# Designing a nanobody against Saprospira PII

The target is nitrogen regulatory protein PII from Saprospira.

Target sequence: MNIVKSVKIEVILESIQVERFIEMLEEAGAHGYTLFGNISGKGQNGMLDHNCRAKIFANSYLFTICSEEVAQNILPQIALFLEDCSGSCFTSEVNHLKL

Starting nanobody: QVQLQESGGGLVQAGGSLRLSCAASGSLSSRYSGGWYRQAPGKEREFVAGIASNGITFYADSVKGRFTISRDNAKNTVYLQMNSLKPEDTAVYYCAVREGRSSNGSFSLGGLWDYWGQGTQVTVSS

This is the structural model for those sequences.
């Protein structure tokens, strides 16, 4: 059994930004992602349900799992990306069963 | 079409300092983000520092406290002040710029950056 200590990086961002974000992740060394498009939710500032934004600017949720070394390289770039557009990023430590 | 040119690289002894400049030519919006990357021989290109359009800065852990990114919007120039240089900092350094225009409906090259420089060599001898 091969269990590898890894970092899970989760991001919520506007769906229109997803393609560019994925290209950034791949250029920075991420080897995959899982995308959930057109999610619903409520933030402290009312991102989807009580905002003046049109529904066509829905949010997406995406995660990737990578090594700590890759995460250290990617996270400041994610911060830079999200500083220039709205979004959130969360990290957690996970055990990844590698087959 | 924007072109980026790095300058300020060279040979320096460990513990020394260098200041890299990245000058943009052509039309660049007044709201842009800048970044610096580096690539050592046989290694992948890695993020060094970035400055968002609102002026907030970000750094790789390996350079925090030693490097400072800044920009001069009047000159469309991004700088990297590198202090306390180590042999491990030896690499080709590339600058990158993203225009601060709305991403809505725009054609992007993808990723975080719209334009890249050609690179400048930094060599830190022990």
């Amino acid at each position: 059994m091969n269990i590898v200590k890894s970092v899970k990086i989760e991001v919520i961002l506007e769906s229109i930004q997803v393609e560019r974000f994925i290209e950034m992740l791949e250029e920075a060394g991420a080897h995959g992602y899982t995308l959930f498009g057109n999610i619903s939710g409520k933030g402290q500032n009312g991102m989807l349900d009580h905002n003046c934004r049109a529904k066509i600017f829905a949010n997406s949720y995406l995660f990737t799992i990578c090594s700590e070394e890759v995460a250290q390289n990617i996270l400041p770039q994610i911060a830079l990306f999200l500083e220039d557009c709205s979004g959130s990023c969360f990290t957690s430590e996970v055990n990844h069963l590698k087959l | 079409q924007v072109q980026l040119q790095e300058s300020g690289g060279g040979l320096v002894q460990a513990g020394g300092s260098l200041r890299l400049s990245c000058a943009a030519s052509g039309s660049l919006s007044s709201r842009y983000s800048g970044g610096w990357y580096r690539q050592a021989p046989g290694k992948e290109r890695e993020f060094v520092a970035g400055i968002a359009s609102n002026g907030i800065t970000f750094y790789a852990d390996s350079v925090k406290g030693r490097f400072t990114i800044s920009r001069d919007n009047a000159k469309n120039t991004v700088y990297l002040q590198m202090n306390s240089l180590k042999p491990e900092d030896t690499a080709v350094y590339y600058c990158a710029v993203r225009e601060g225009r709305s991403s809505n409906g725009s054609f992007s090259l993808g990723g975080l950056w719209d334009y890249w420089g050609q690179g400048t060599q930094v060599t830190v001898s022990s």

The site is helical, with nonpolar target residues M24, P76, A79, L80 and F81 alongside polar Q77 and charged R20, E23, E83 and D84. The nanobody meets it with its three binding loops, CDR1 to CDR3, and framework residues Y37 and F47. Residues below belong to the nanobody unless marked as the target's.

All structures and outcomes here are computed rather than measured, so real binding may differ. Each variant is compared with the parent sequence, the best design so far, which changes only where stated.

## I51→F/F58→M

Q: Is this variant predicted to bind more strongly than the parent sequence?

A: No, more weakly. In CDR2, I51 grazes target L80, while F58 rests against target A79, L80 and E83. The variant has no reliable placement. Flexible methionine may substitute poorly for a flat ring, though added bulk at 51 could also matter.

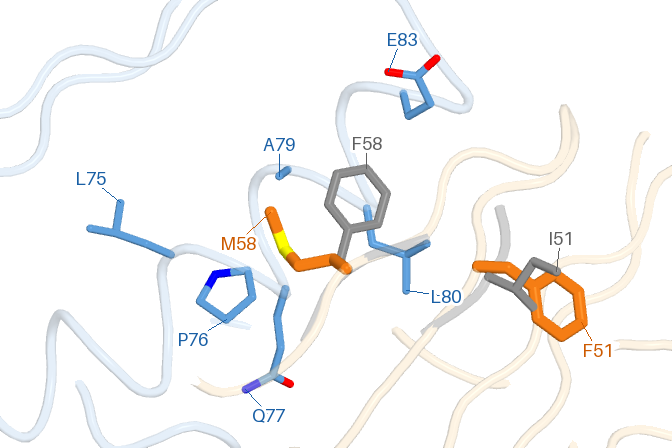
I51→F/F58→M, with old side chains gray, new ones orange and target residues, including A79, L80 and E83, blue. The close-ups each come from a single predicted structure, whose polar contacts are dashed; some don't hold up in repeat predictions, and the text doesn't count them.

## Y32→K/F107→R

Q: Assume these replacements are introduced. Is binding predicted to drop?

A: No, it is predicted to rise. CDR1 position 32 makes no lasting contact before or after. In CDR3, R107 brushes target R20, whereas F107 has no steady partner. These contacts do not explain the gain. Both replacements enter the parent sequence.

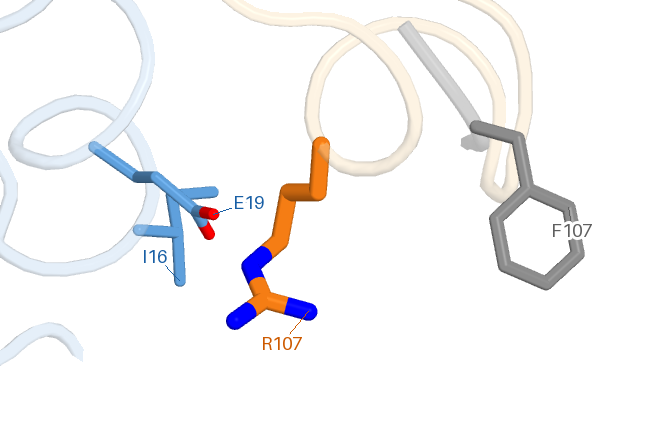
F107→R, shown with target I16 and E19.

## N54→F/I56→F/L112→E

Q: How do these replacements affect the predicted favourability of binding?

A: It falls sharply. CDR2 residues N54 and I56 lie against target E83, with N54 hydrogen-bonding to it. CDR3's L112 nestles among target M24, Q77, L80 and F81. The variant's position is uncertain, but phenylalanine cannot supply that hydrogen bond, and glutamate probably suits the greasy patch poorly.

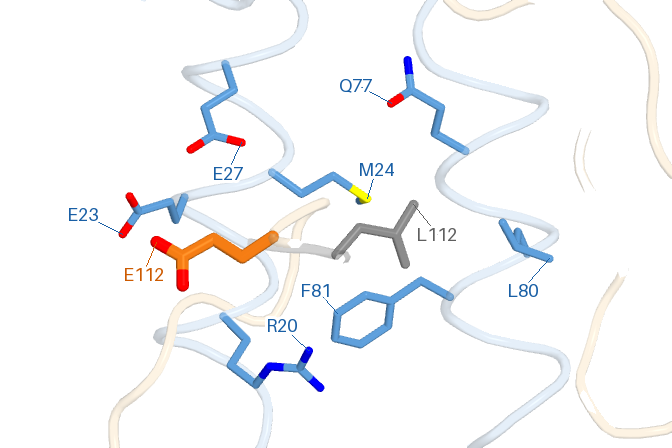
L112→E, shown with target M24, Q77, L80 and F81.

## R101→Y/L112→G

Q: Is this variant expected to be a stronger binder than the parent sequence?

A: No, far weaker, with no dependable fit. In the parent's CDR3, R101 forms a salt bridge with target E14. Tyrosine removes the charge, and glycine removes the L112 side chain covering the nonpolar patch. Either loss could be responsible.

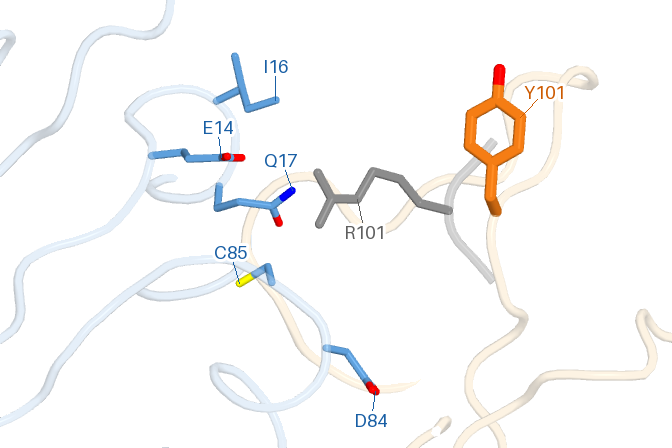
R101→Y, shown with target E14, Q17 and D84.

## F58→A/R107→H/L109→I

Q: With these replacements, is binding predicted to drop?

A: Yes, steeply, and no clear docking emerges. CDR3's R107 and L109 only skim target R20, whereas F58 covers target A79, L80 and E83. Losing that ring is a plausible cause, though it is not tested alone.

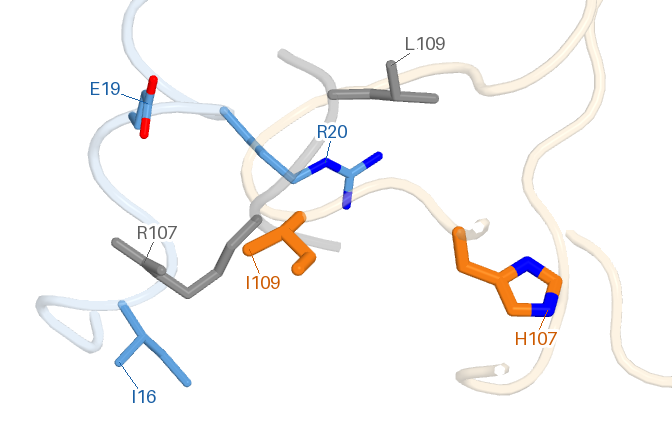
R107→H/L109→I, shown with target I16, E19 and R20.

## G100→P/R101→F

Q: What happens to the computed favourability of binding?

A: It goes far down, leaving the complex unresolved. G100 has no steady target contact, but proline could restrict the shape of CDR3. Phenylalanine at 101 cannot keep the salt bridge to target E14.

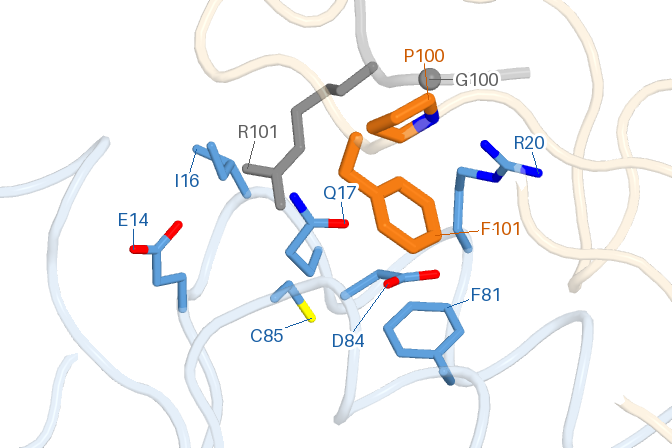
G100→P/R101→F, shown with target E14, Q17 and D84.

## S106→I/R107→F/L112→P

Q: Is this variant modelled as a stronger binder than the parent sequence?

A: No, much weaker, and it cannot be placed reliably. S106 has no lasting contact and R107 only grazes target R20. Proline at 112 removes leucine's reach into the nonpolar patch and may disturb its backbone hydrogen bond to target R20.

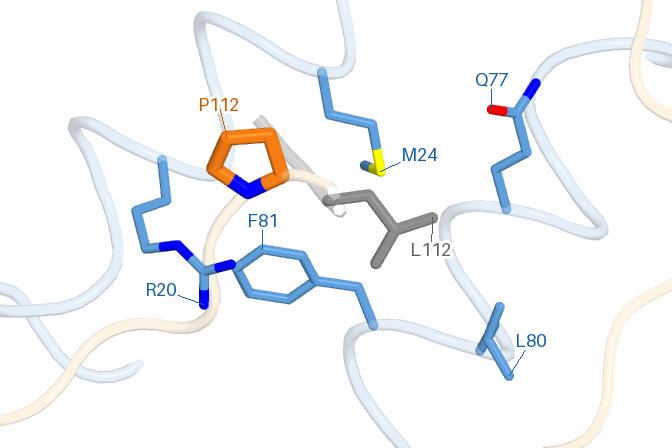
L112→P, shown with target R20, M24, L80 and F81.

## G111→Y/D114→K

Q: Suppose both replacements are made. Is binding expected to drop?

A: Yes, greatly, with no settled arrangement. The parent's CDR3 holds target R20 through a G111 backbone hydrogen bond and a D114 salt bridge. Tyrosine may crowd the loop, while lysine could turn attraction into repulsion.

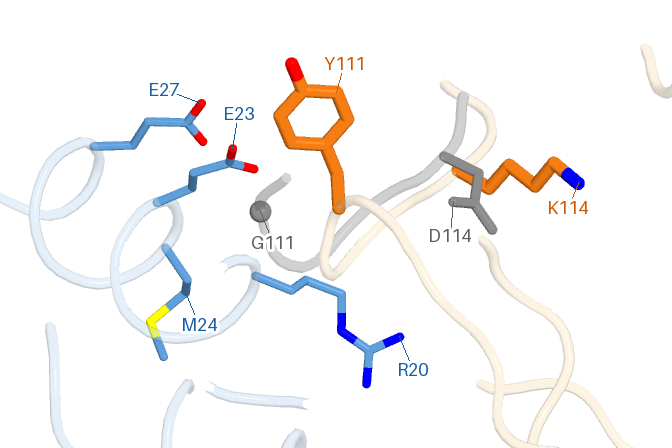
G111→Y/D114→K, shown with target R20, E23 and E27.

## A52→T/L109→E

Q: How is the predicted favourability of binding affected?

A: It is essentially unaffected. CDR2 position 52 leans on target E83 with either side chain, and position 109 trades a light touch on target R20 for one on target E23. F47 gains packing against target L80 but loses its backbone hydrogen bond to target N73, and N54 lets go of target E83. Neither replacement is kept.

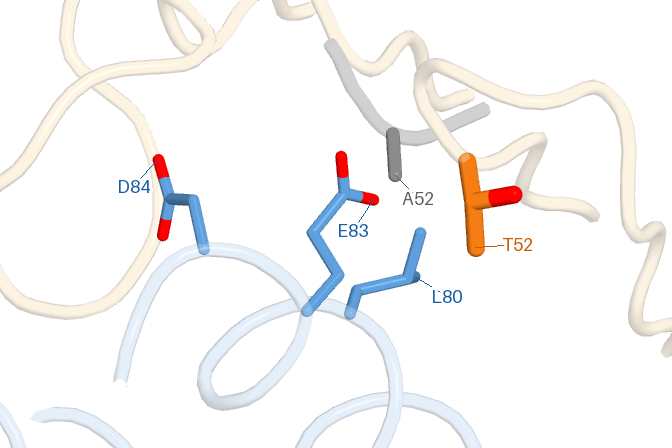
A52→T, shown with target L80, E83 and D84.

## G50→V/S53→Y

Q: Is this variant predicted to bind more tightly than the parent sequence?

A: No, far less tightly, and its placement is unclear. In CDR2, G50 brushes target L80, and S53 hydrogen-bonds to target D84 through both backbone and side chain. Larger residues may obstruct this close approach.

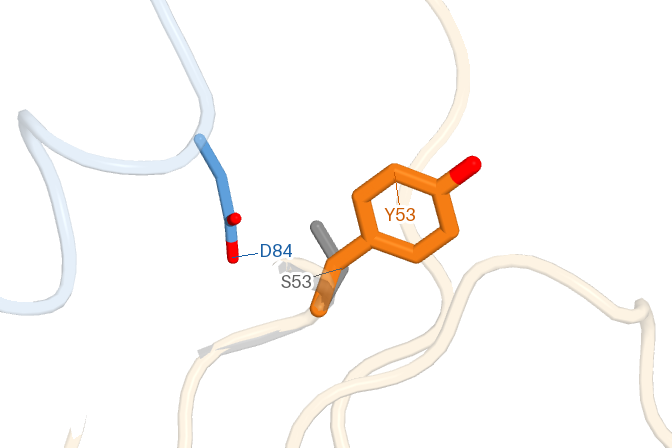
S53→Y, shown with target D84.

## F58→Y/L109→P

Q: Assume this pair is introduced. Is binding predicted to drop?

A: No, it is predicted to rise. The ring at 58 stays on target A79 and L80 while exchanging target E83 for target P76. Position 109 moves from grazing target R20 to grazing target E19 and E23.

Elsewhere, F47 gains target L80, S53 gains a backbone hydrogen bond to target E83, and CDR3's R98 bonds to the backbone of target F81. F47 loses its bond to target N73, and target E83 loses A52's packing and N54's hydrogen bond. Tyrosine preserves an aromatic face and proline may steady CDR3, but their effects cannot be separated. Both are carried forward.

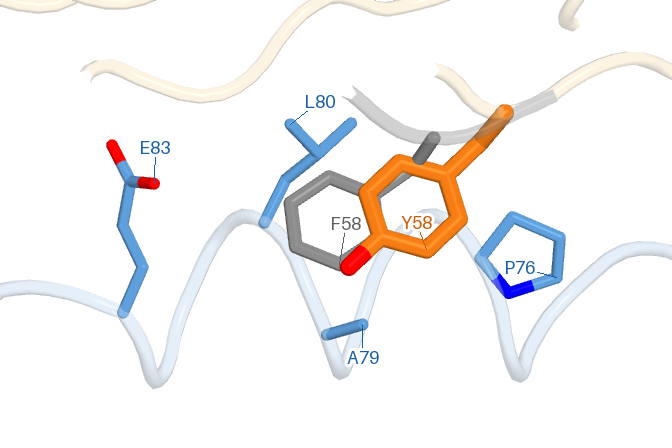
F58→Y, shown with target P76, A79, L80 and E83.

## G110→I/D114→L

Q: How does the modelled favourability of binding respond?

A: It plunges, and no trustworthy complex forms in the prediction. G110's backbone hydrogen-bonds to target E23, an arrangement that branched isoleucine may distort. Leucine at 114 cannot form the salt bridge to target R20.

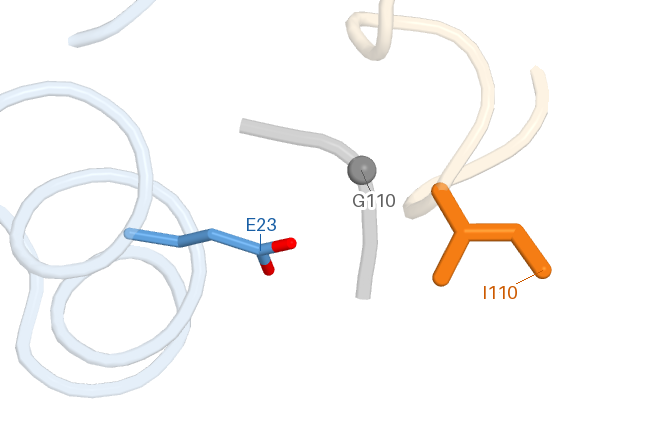
G110→I, shown with target E23.

## Y58→A/S108→Q/G111→Q

Q: Is stronger binding expected than with the parent sequence?

A: No, far weaker, without a convincing fit. Alanine removes the ring covering target P76, A79 and L80. In CDR3, S108 merely skims target R20, but G111 bonds to it through the backbone. Lost packing and a disturbed loop could both contribute.

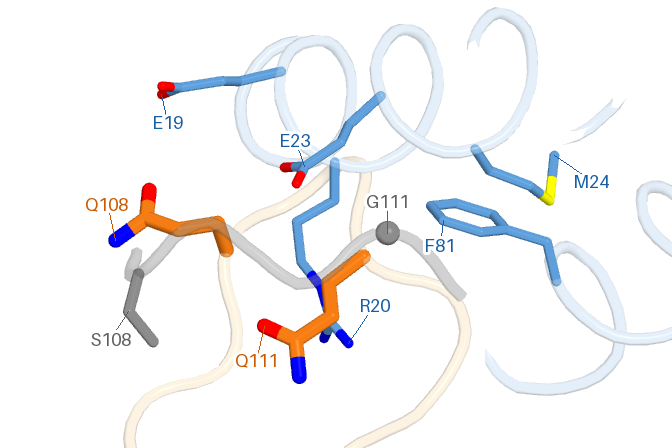
S108→Q/G111→Q, shown with target E19, R20 and E23.

## R101→Y/S103→R

Q: With these replacements, is binding predicted to drop?

A: Yes, by a lot. In this parent, R101 only brushes target Q17 and D84, and tyrosine retains the latter touch. Neither residue at CDR3 position 103 has a steady partner. S53 loses its backbone bond to target E83, while A52 gains packing there and G111 gains a backbone bond to target E23. These modest shifts leave the large decline unexplained.

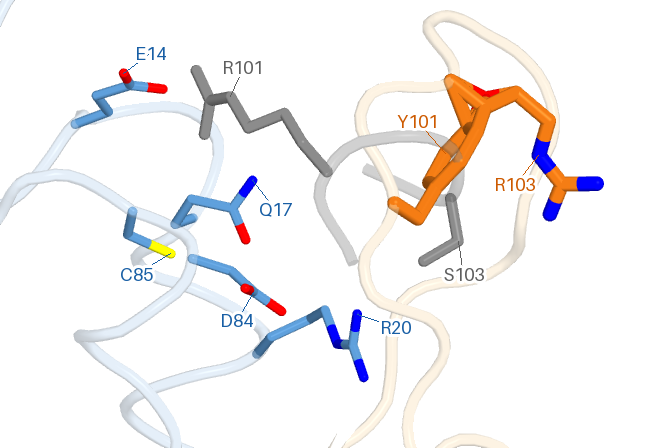
R101→Y/S103→R, shown with target E14, Q17 and D84.

## Y58→E/R101→I

Q: How is the computed favourability of binding affected?

A: It falls heavily, and the docking becomes uncertain. Glutamate puts a charge where a ring meets nonpolar target P76, A79 and L80, probably a poor match. Isoleucine also removes R101's positive charge near target D84.

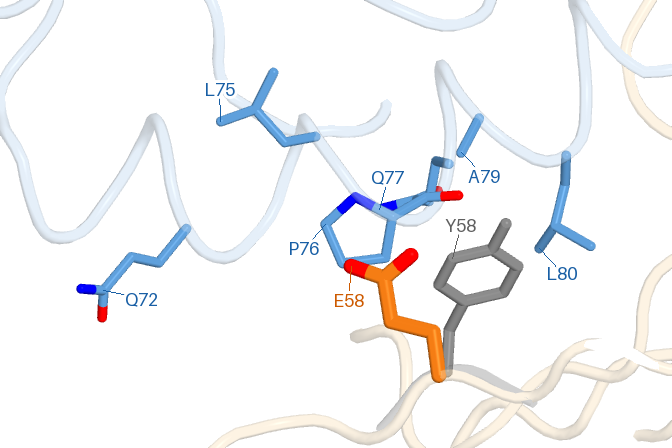
Y58→E, shown with target P76, A79 and L80.

## P109→F/G111→K

Q: Is this variant predicted to be a stronger binder than the parent sequence?

A: No, weaker. Position 109 loses its light contacts with target E19 and E23. K111 grazes target E27 in place of glycine's backbone bond to target R20, and D114's salt bridge to that arginine disappears. Losing proline and glycine may reshape the loop.

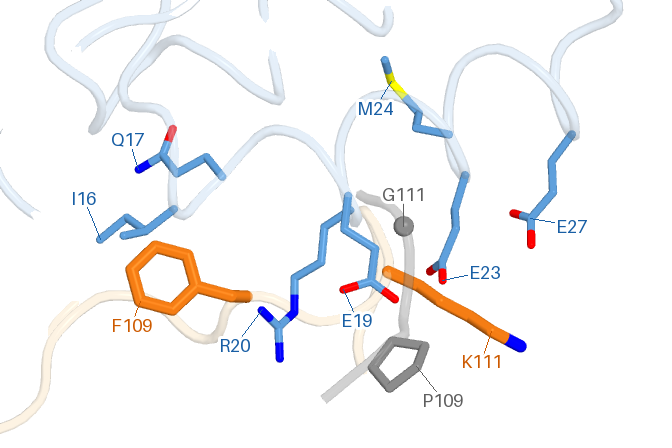
P109→F/G111→K, shown with target E19, R20, E23 and E27.

## R31→I/S33→L/I56→R

Q: Assume all three are introduced. Is binding predicted to drop?

A: No, it is predicted to rise. CDR1 position 31 has no steady contact either way. L33 presses against target L80, where serine only brushes target L80 and E83. I56 has no lasting partner in this parent, but R56 lies against target E83 and forms a salt bridge with it.

K32 now meets target D84 through packing, a salt bridge and a hydrogen bond to its backbone. S53's hydrogen bonds to target E83 and R98's to target F81 are lost. Better nonpolar coverage and charge pairing plausibly outweigh these losses, though no replacement is isolated. All three are kept.

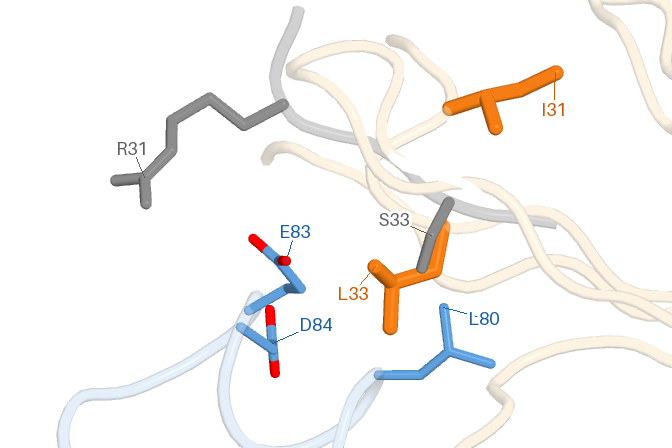
R31→I/S33→L, shown with target L80, E83 and D84.

## R31→I/Y32→K/S33→L/I56→R/F58→Y/F107→R/L109→P

Together these replacements give the best design, predicted to bind far better than the starting nanobody.

Final sequence: QVQLQESGGGLVQAGGSLRLSCAASGSLSSIKLGGWYRQAPGKEREFVAGIASNGRTYYADSVKGRFTISRDNAKNTVYLQMNSLKPEDTAVYYCAVREGRSSNGSRSPGGLWDYWGQGTQVTVSS

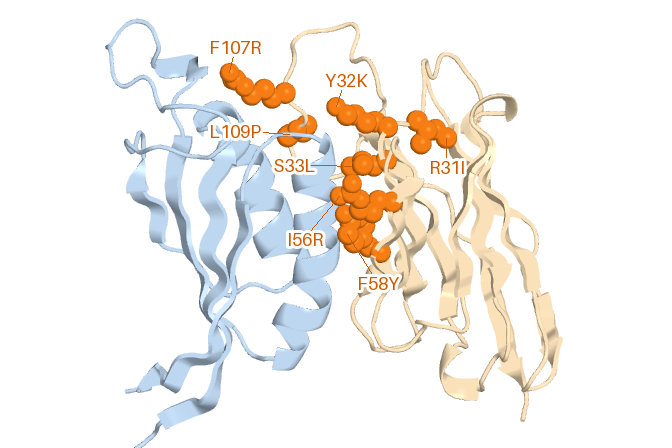
The whole final complex, with the target pale blue, the nanobody pale orange and side chains that differ from the start as orange spheres.

The predictions favour a nonpolar core around target L80, built from leucines at 33 and 112 and aromatic rings at 47, 58 and 113. Around it, Y37 hydrogen-bonds to target Q77, and N54 and Y58 to target E83. Positive side chains suit the acidic edge, with R56 pairing with target E83, and K32 and R98 with target D84. Glycines at 110 and 111 offer backbone hydrogen bonds to target E23 and R20.

Because every variant combines replacements, the warnings are inferences. The predictions favour keeping R101 and D114, and they disfavour bulk at 50, 53, 110 or 111, loss of the ring at 58, and glutamate, glycine or proline in place of L112.